Interviewer: The target is the ferrous iron transporter FeoA-like domain-containing protein: MFLNKLTYTLRLFKINLNKVQGQTKSVADMVDGETAVISGFTDDQISVKLLEMGFLPGTAVRFNFKAPFGDPVCVSVSGYDLSLRLEEAATISIFN

The starting antibody Fv, numbered sequentially along each chain, is: VH: QVQLVQSGAEVKKPGASVKVSCKASGYIFTDNDLNWMRQAPGQGLEWMGWINPNSGTATYADKFQGRVTFTLDTSISTAYMELSRLRSDDTAVYYCAREDYMGELQLKVITIWGQGTLVTVSS VL: DVVMTQSPLSLPVTLGQPASISCRSSQSLQGVPNTSNLHWYLQKPGQSPQLLIYLMSNRFSGVPDRFSGSGSGTDFTLKISRVEAEDVGVYYCMQGIRAPFTFGQGTKLEIK

Designer: Every structure and outcome here is computed, and nothing about binding has been measured.

Interviewer: What happens with heavy-chain Y101L?

Designer: This CDR-H3 tyrosine rests against target loop residue G79. Leucine brings a predicted loss, and the mutant cannot be placed reliably on the target. The ring may help seat CDR-H3 in this particular background.

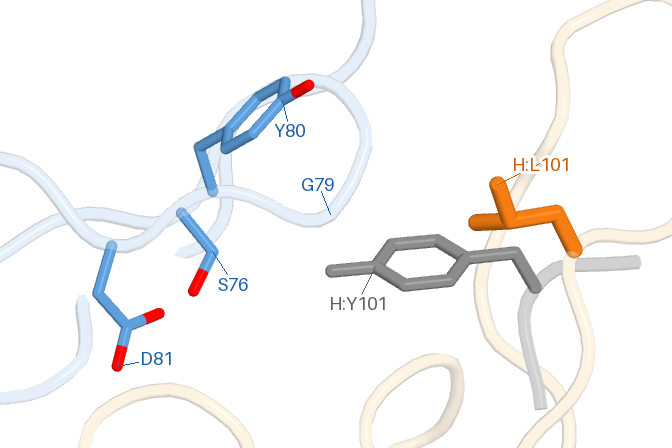
Heavy-chain Y101L, with the old side chain gray, the new one orange, and target S76, G79, Y80 and D81 blue. The close-ups each come from a single predicted structure, whose polar contacts are dashed; a bond that most other predictions lack is treated as absent in the text.

Interviewer: And heavy-chain E99L?

Designer: The glutamate, also in CDR-H3, forms a salt bridge with target R62. The mutation is predicted to be deleterious. No convincing complex emerges, probably because leucine cannot balance the arginine's positive charge.

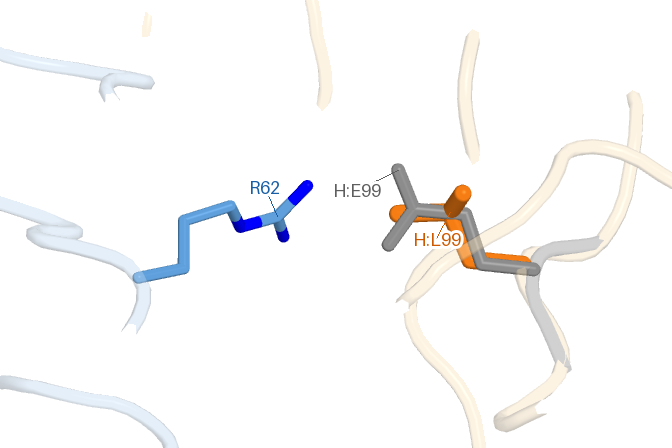
Heavy-chain E99L, overlaid on the earlier pose, with target R62.

Interviewer: What about heavy-chain K108P/light-chain T35V?

Designer: The CDR-H3 lysine lies against target R62 despite their like charges, hydrogen-bonds to target S76 and pairs with target D81. The CDR-L1 threonine has no consistent contact. Together the mutations give a predicted loss, so the starting design remains the current lead. Docking becomes uncertain. Proline removes the charge and restricts the backbone, but either mutation could be responsible.

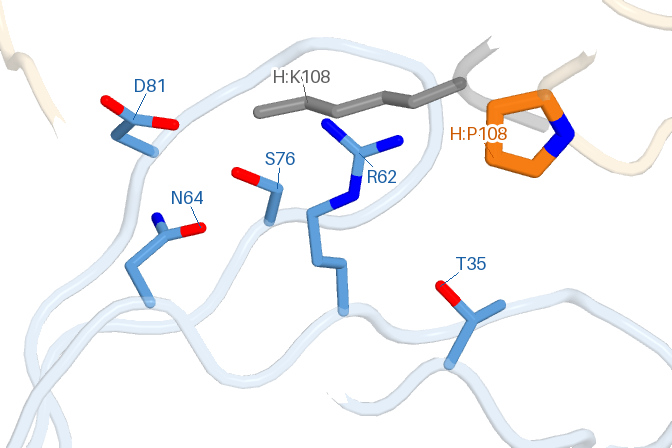
Heavy-chain K108P with target T35, R62, N64, S76 and D81.

Interviewer: How does heavy-chain L107V fare?

Designer: This CDR-H3 leucine only grazes target strand residues T35 and A60. Valine is predicted to be beneficial and joins the current lead. It grazes the same pair, but heavy-chain Y101 now hydrogen-bonds to the backbone of target Y80, heavy-chain L105 forms a backbone-to-backbone hydrogen bond with target A60, and heavy-chain K108 settles against target S76. The shorter, beta-branched side chain may favor a loop shape that positions its neighbors better.

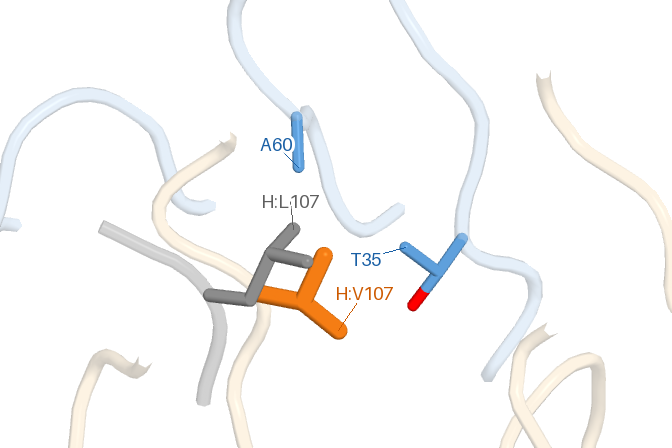
Heavy-chain L107V with target T35 and A60.

Interviewer: What does heavy-chain Y101P do?

Designer: The tyrosine now has both its contact with target G79 and its bond to target Y80. Replacing it gives a predicted loss. Proline makes no lasting contact, and heavy-chain K108 loses hold of target S76 and D81, although heavy-chain N52 gains packing against that aspartate. Proline plausibly distorts the loop beyond its own position.

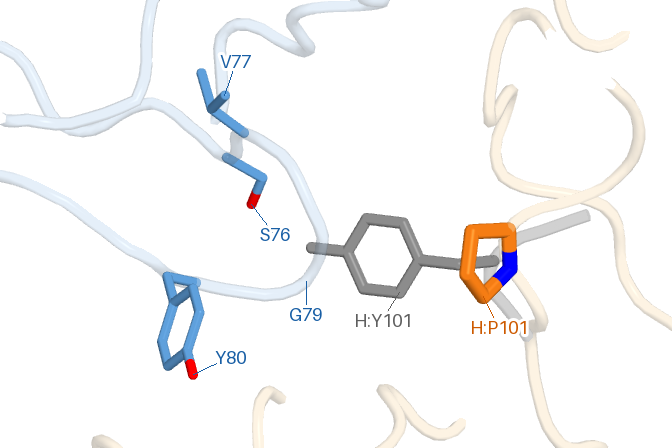
Heavy-chain Y101P with target S76, V77, G79 and Y80.

Interviewer: And heavy-chain Y101L/light-chain G96L?

Designer: The tyrosine contacts target G79 and Y80, while the CDR-L3 glycine skims target T35. The pair yields a predicted gain, and both are carried forward. Heavy-chain L101 sits against target S78, and light-chain L96 brushes target G33 and T35. Light-chain P33 gains packing with target V37 and F95, as does light-chain R98 with target V31. Heavy-chain K108 gives up its packing on target S76 and its salt bridge to target D81.

Heavy-chain Y101L alone is a predicted loss, so the light-chain leucine may be helping, perhaps by settling nearby loops. However, the background now includes heavy-chain V107, so neither mutation can take the credit.

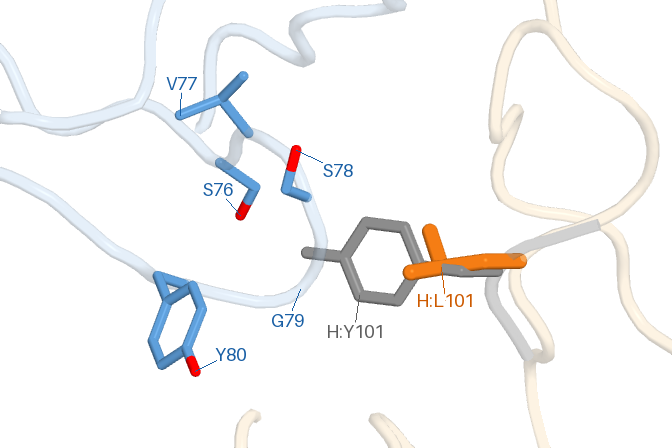
Heavy-chain Y101L with target S76, V77, S78, G79 and Y80.

Interviewer: What comes of heavy-chain K108Y?

Designer: The lysine still lies along target R62 and hydrogen-bonds to target S76. Tyrosine causes a large predicted loss, with no dependable binding orientation. A rigid ring probably fits poorly where a slender, flexible chain reaches a polar partner.

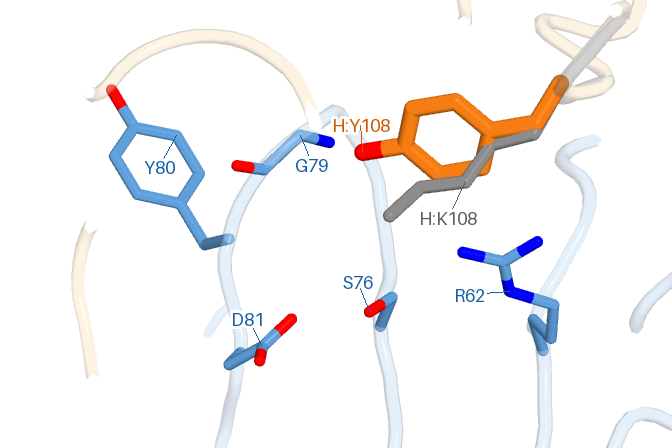
Heavy-chain K108Y, overlaid on the earlier pose, with target R62, S76, G79, Y80 and D81.

Interviewer: How about heavy-chain E104P?

Designer: This CDR-H3 glutamate has only glancing contact with target K5, Y8 and G58. Proline is predicted to be neutral and is not kept. It has no consistent target contact, but there seems to be little to lose here.

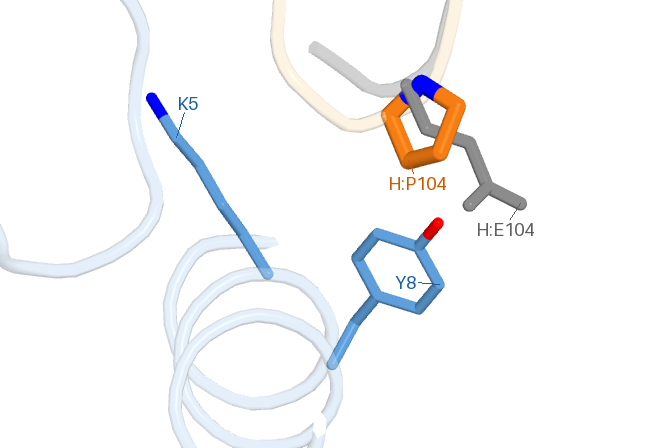
Heavy-chain E104P with target K5 and Y8.

Interviewer: What follows from light-chain R98Y?

Designer: The CDR-L3 arginine leans on target V31 and E34. The mutation is predicted to be strongly deleterious, leaving the complex poorly defined. A flexible, positive side chain likely suits the acidic target E34 better than an aromatic ring does.

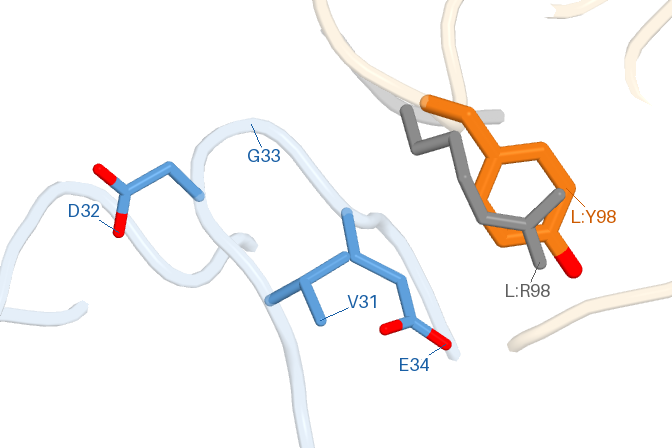
Light-chain R98Y, overlaid on the earlier pose, with target V31, D32, G33 and E34.

Interviewer: And next door, light-chain I97Y?

Designer: The isoleucine's backbone hydrogen-bonds to that of target T35. Tyrosine produces a predicted loss. The bond disappears, leaving faint contact with target G33, E34 and T35. Light-chain R98 gains a salt bridge to target E34 but also approaches the like-charged target K25. The bulkier side chain may pull the two backbones out of alignment.

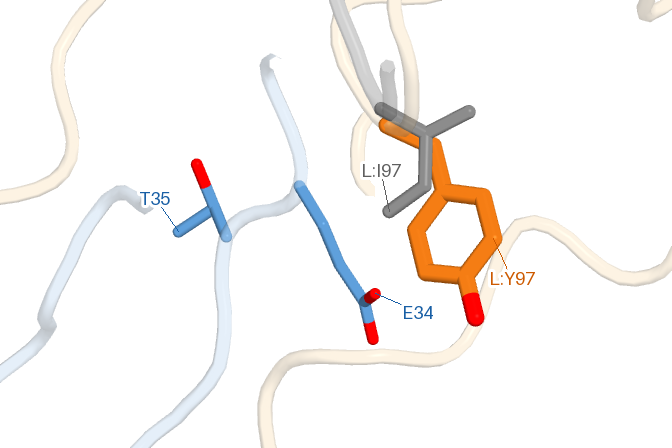
Light-chain I97Y with target E34 and T35.

Interviewer: What is the effect of heavy-chain L101F?

Designer: Leucine rests on target S78, and the swap is predicted to be deleterious. Phenylalanine lies against target S76, G79 and Y80, while heavy-chain K108 regains its packing on target S76 and its salt bridge to target D81. These contacts look favorable and do not explain the result.

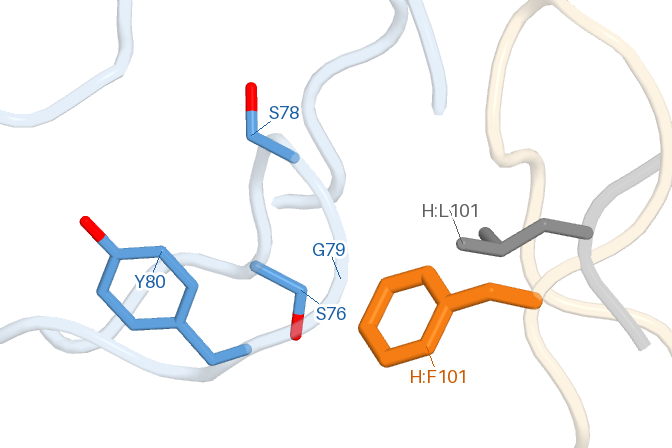
Heavy-chain L101F with target S76, S78, G79 and Y80.

Interviewer: How about light-chain G31L?

Designer: This CDR-L1 glycine only skirts target T35, A36, V37 and F95. Leucine delivers a large predicted gain, and the mutant becomes the current lead. The new side chain nestles against target T35 and V37. Light-chain V32 picks up target F95, while light-chain P33 releases target V37 and F95. Light-chain R98 trades packing on target V31 for a salt bridge with target E34. Leucine probably buries a largely nonpolar strand surface that glycine cannot cover.

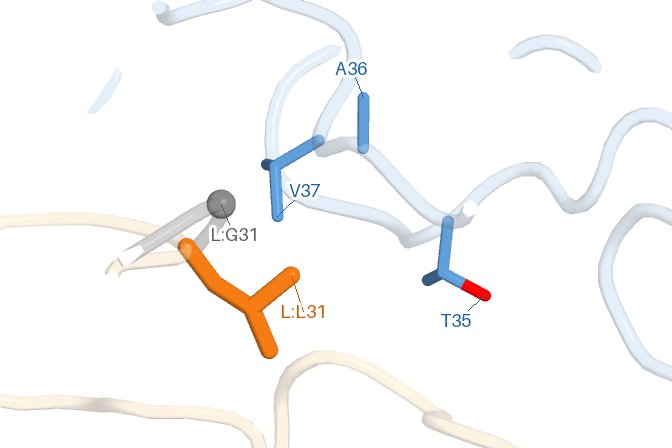
Light-chain G31L, with the old binder overlaid on the new pose, beside target T35, A36 and V37.

Interviewer: What does light-chain L31P do there?

Designer: Leucine covers target T35 and V37, and replacing it brings a large predicted loss. Proline touches target A36 and V37 instead. Like glycine, it may lack the reach to cover target T35, and its ring could also strain the loop.

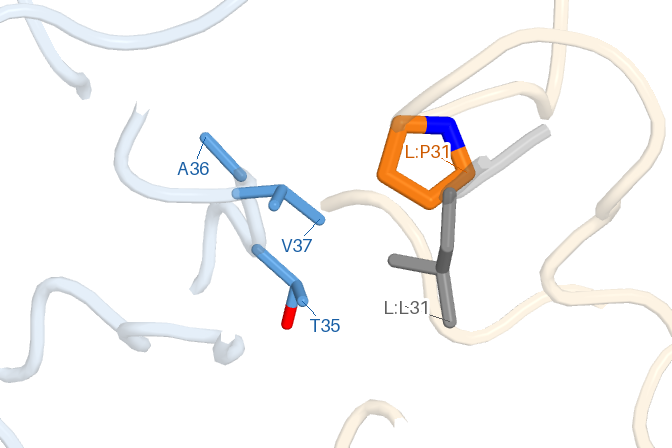
Light-chain L31P with target T35, A36 and V37.

Interviewer: And light-chain P33Q?

Designer: This CDR-L1 proline now just brushes target helix residue L12. The prediction is essentially unchanged, so proline stays. Glutamine grazes target K19, and heavy-chain V107 sits more snugly on target A60. The position appears peripheral in this background.

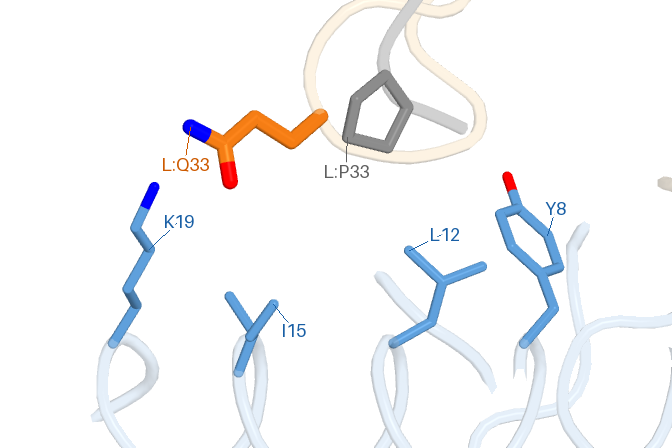
Light-chain P33Q with target Y8, L12, I15 and K19.

Interviewer: What happens with heavy-chain V107D/light-chain F101V?

Designer: The valine lightly touches target A60, and the CDR-L3 phenylalanine skims target G33 and R62. The combination is predicted to be strongly deleterious, and no reliable arrangement of the complex appears. A charge beside a nonpolar patch could be costly, or losing the ring could undermine the antibody's own packing. This mutant cannot separate the two.

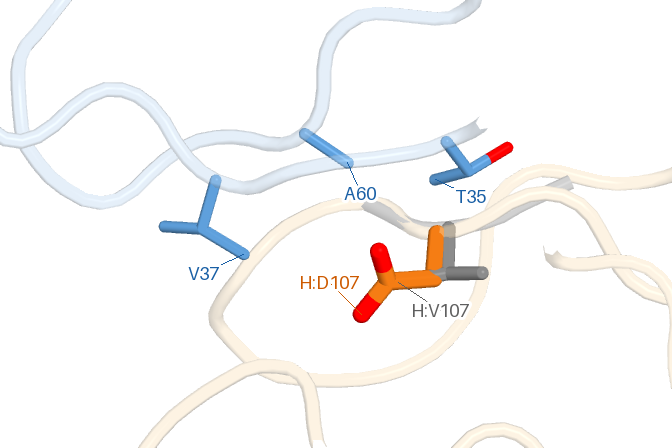
Heavy-chain V107D, overlaid on the earlier pose, with target T35, V37 and A60.

Interviewer: How does heavy-chain E104G fare?

Designer: In the current lead, the glutamate's backbone hydrogen-bonds to target helix residue K5. Glycine is predicted to be neutral and is not adopted. It retains only a passing contact with target G58, suggesting that the bond contributes little.

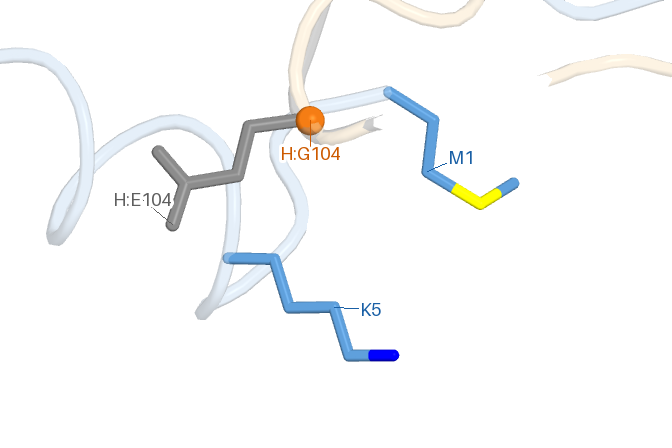
Heavy-chain E104G with target M1 and K5.

Interviewer: What about heavy-chain E104P/light-chain V32I?

Designer: The glutamate has that bond to target K5, and the CDR-L1 valine sits against target V37 and F95. There is no appreciable predicted change, so the current lead stands. Proline grazes target G58, while isoleucine keeps both of valine's partners, probably because the two are so similar chemically.

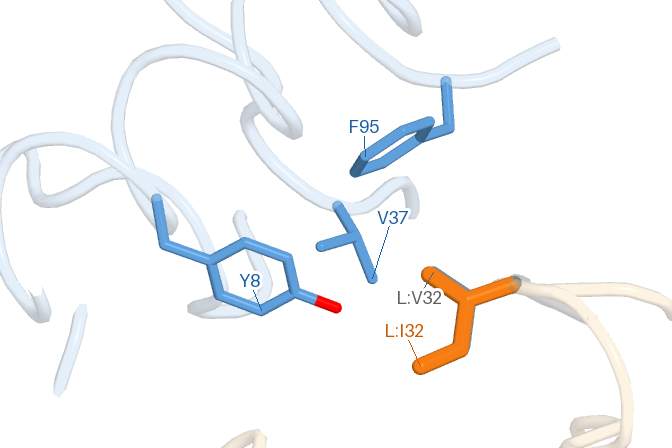
Light-chain V32I with target Y8, V37 and F95.

Interviewer: And light-chain R98F?

Designer: The arginine both lies against target E34 and forms a salt bridge with it. The predicted loss is large, and the mutant has no trustworthy placement. As with tyrosine, an uncharged ring seems a poor partner for this acidic site.

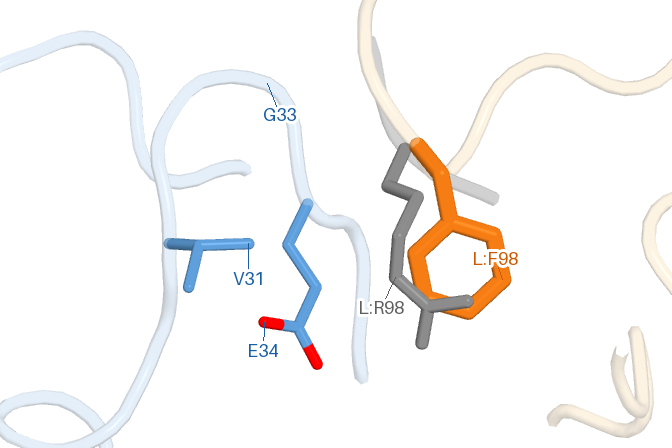
Light-chain R98F, overlaid on the earlier pose, with target V31, G33 and E34.

Interviewer: Which design ranks best overall?

Designer: The one carrying heavy-chain Y101L/L107V and light-chain G31L/G96L, a large predicted gain over the start, with a confidently modelled interface: VH: QVQLVQSGAEVKKPGASVKVSCKASGYIFTDNDLNWMRQAPGQGLEWMGWINPNSGTATYADKFQGRVTFTLDTSISTAYMELSRLRSDDTAVYYCAREDLMGELQVKVITIWGQGTLVTVSS VL: DVVMTQSPLSLPVTLGQPASISCRSSQSLQLVPNTSNLHWYLQKPGQSPQLLIYLMSNRFSGVPDRFSGSGSGTDFTLKISRVEAEDVGVYYCMQLIRAPFTFGQGTKLEIK

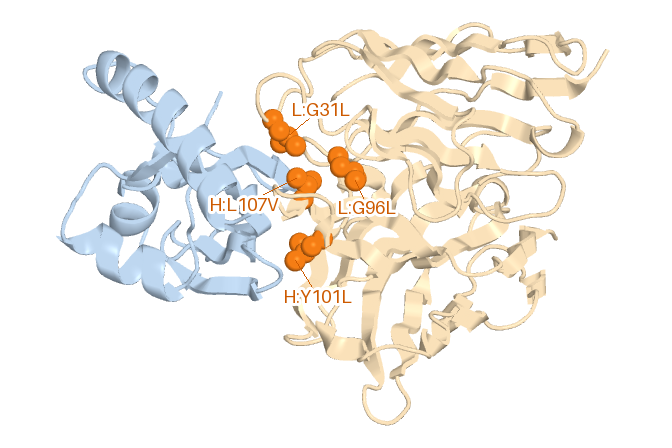
The whole final complex, with the target pale blue, the binder pale orange and side chains that differ from the start as orange spheres.

Interviewer: What does this target want from a binder?

Designer: The predictions favor nonpolar cover over target T35, V37 and F95, from leucine at light-chain 31 and valine or isoleucine at light-chain 32. They also favor complementary charges, with light-chain R98 facing target E34, and heavy-chain D33 and E99 facing target R62. Heavy-chain W50 and K108 lie against that same arginine, the lysine also bonding to target S76, while heavy-chain N52 and T57 meet target D81 and F65. The roles of heavy-chain D33, W50, N52 and T57 rest on modelled contacts alone.

Backbone hydrogen bonds join light-chain I97 to target T35 and heavy-chain L105 to target A60. Valine is preferred at heavy-chain 107, and leucine at heavy-chain 101 is supported only alongside that valine and light-chain L96. Heavy-chain 104 and light-chain 33 appear tolerant.

The predictions argue against aromatic rings at light-chain 97 and 98 or heavy-chain 108, proline at light-chain 31, proline or phenylalanine at heavy-chain 101, and a nonpolar replacement for heavy-chain E99.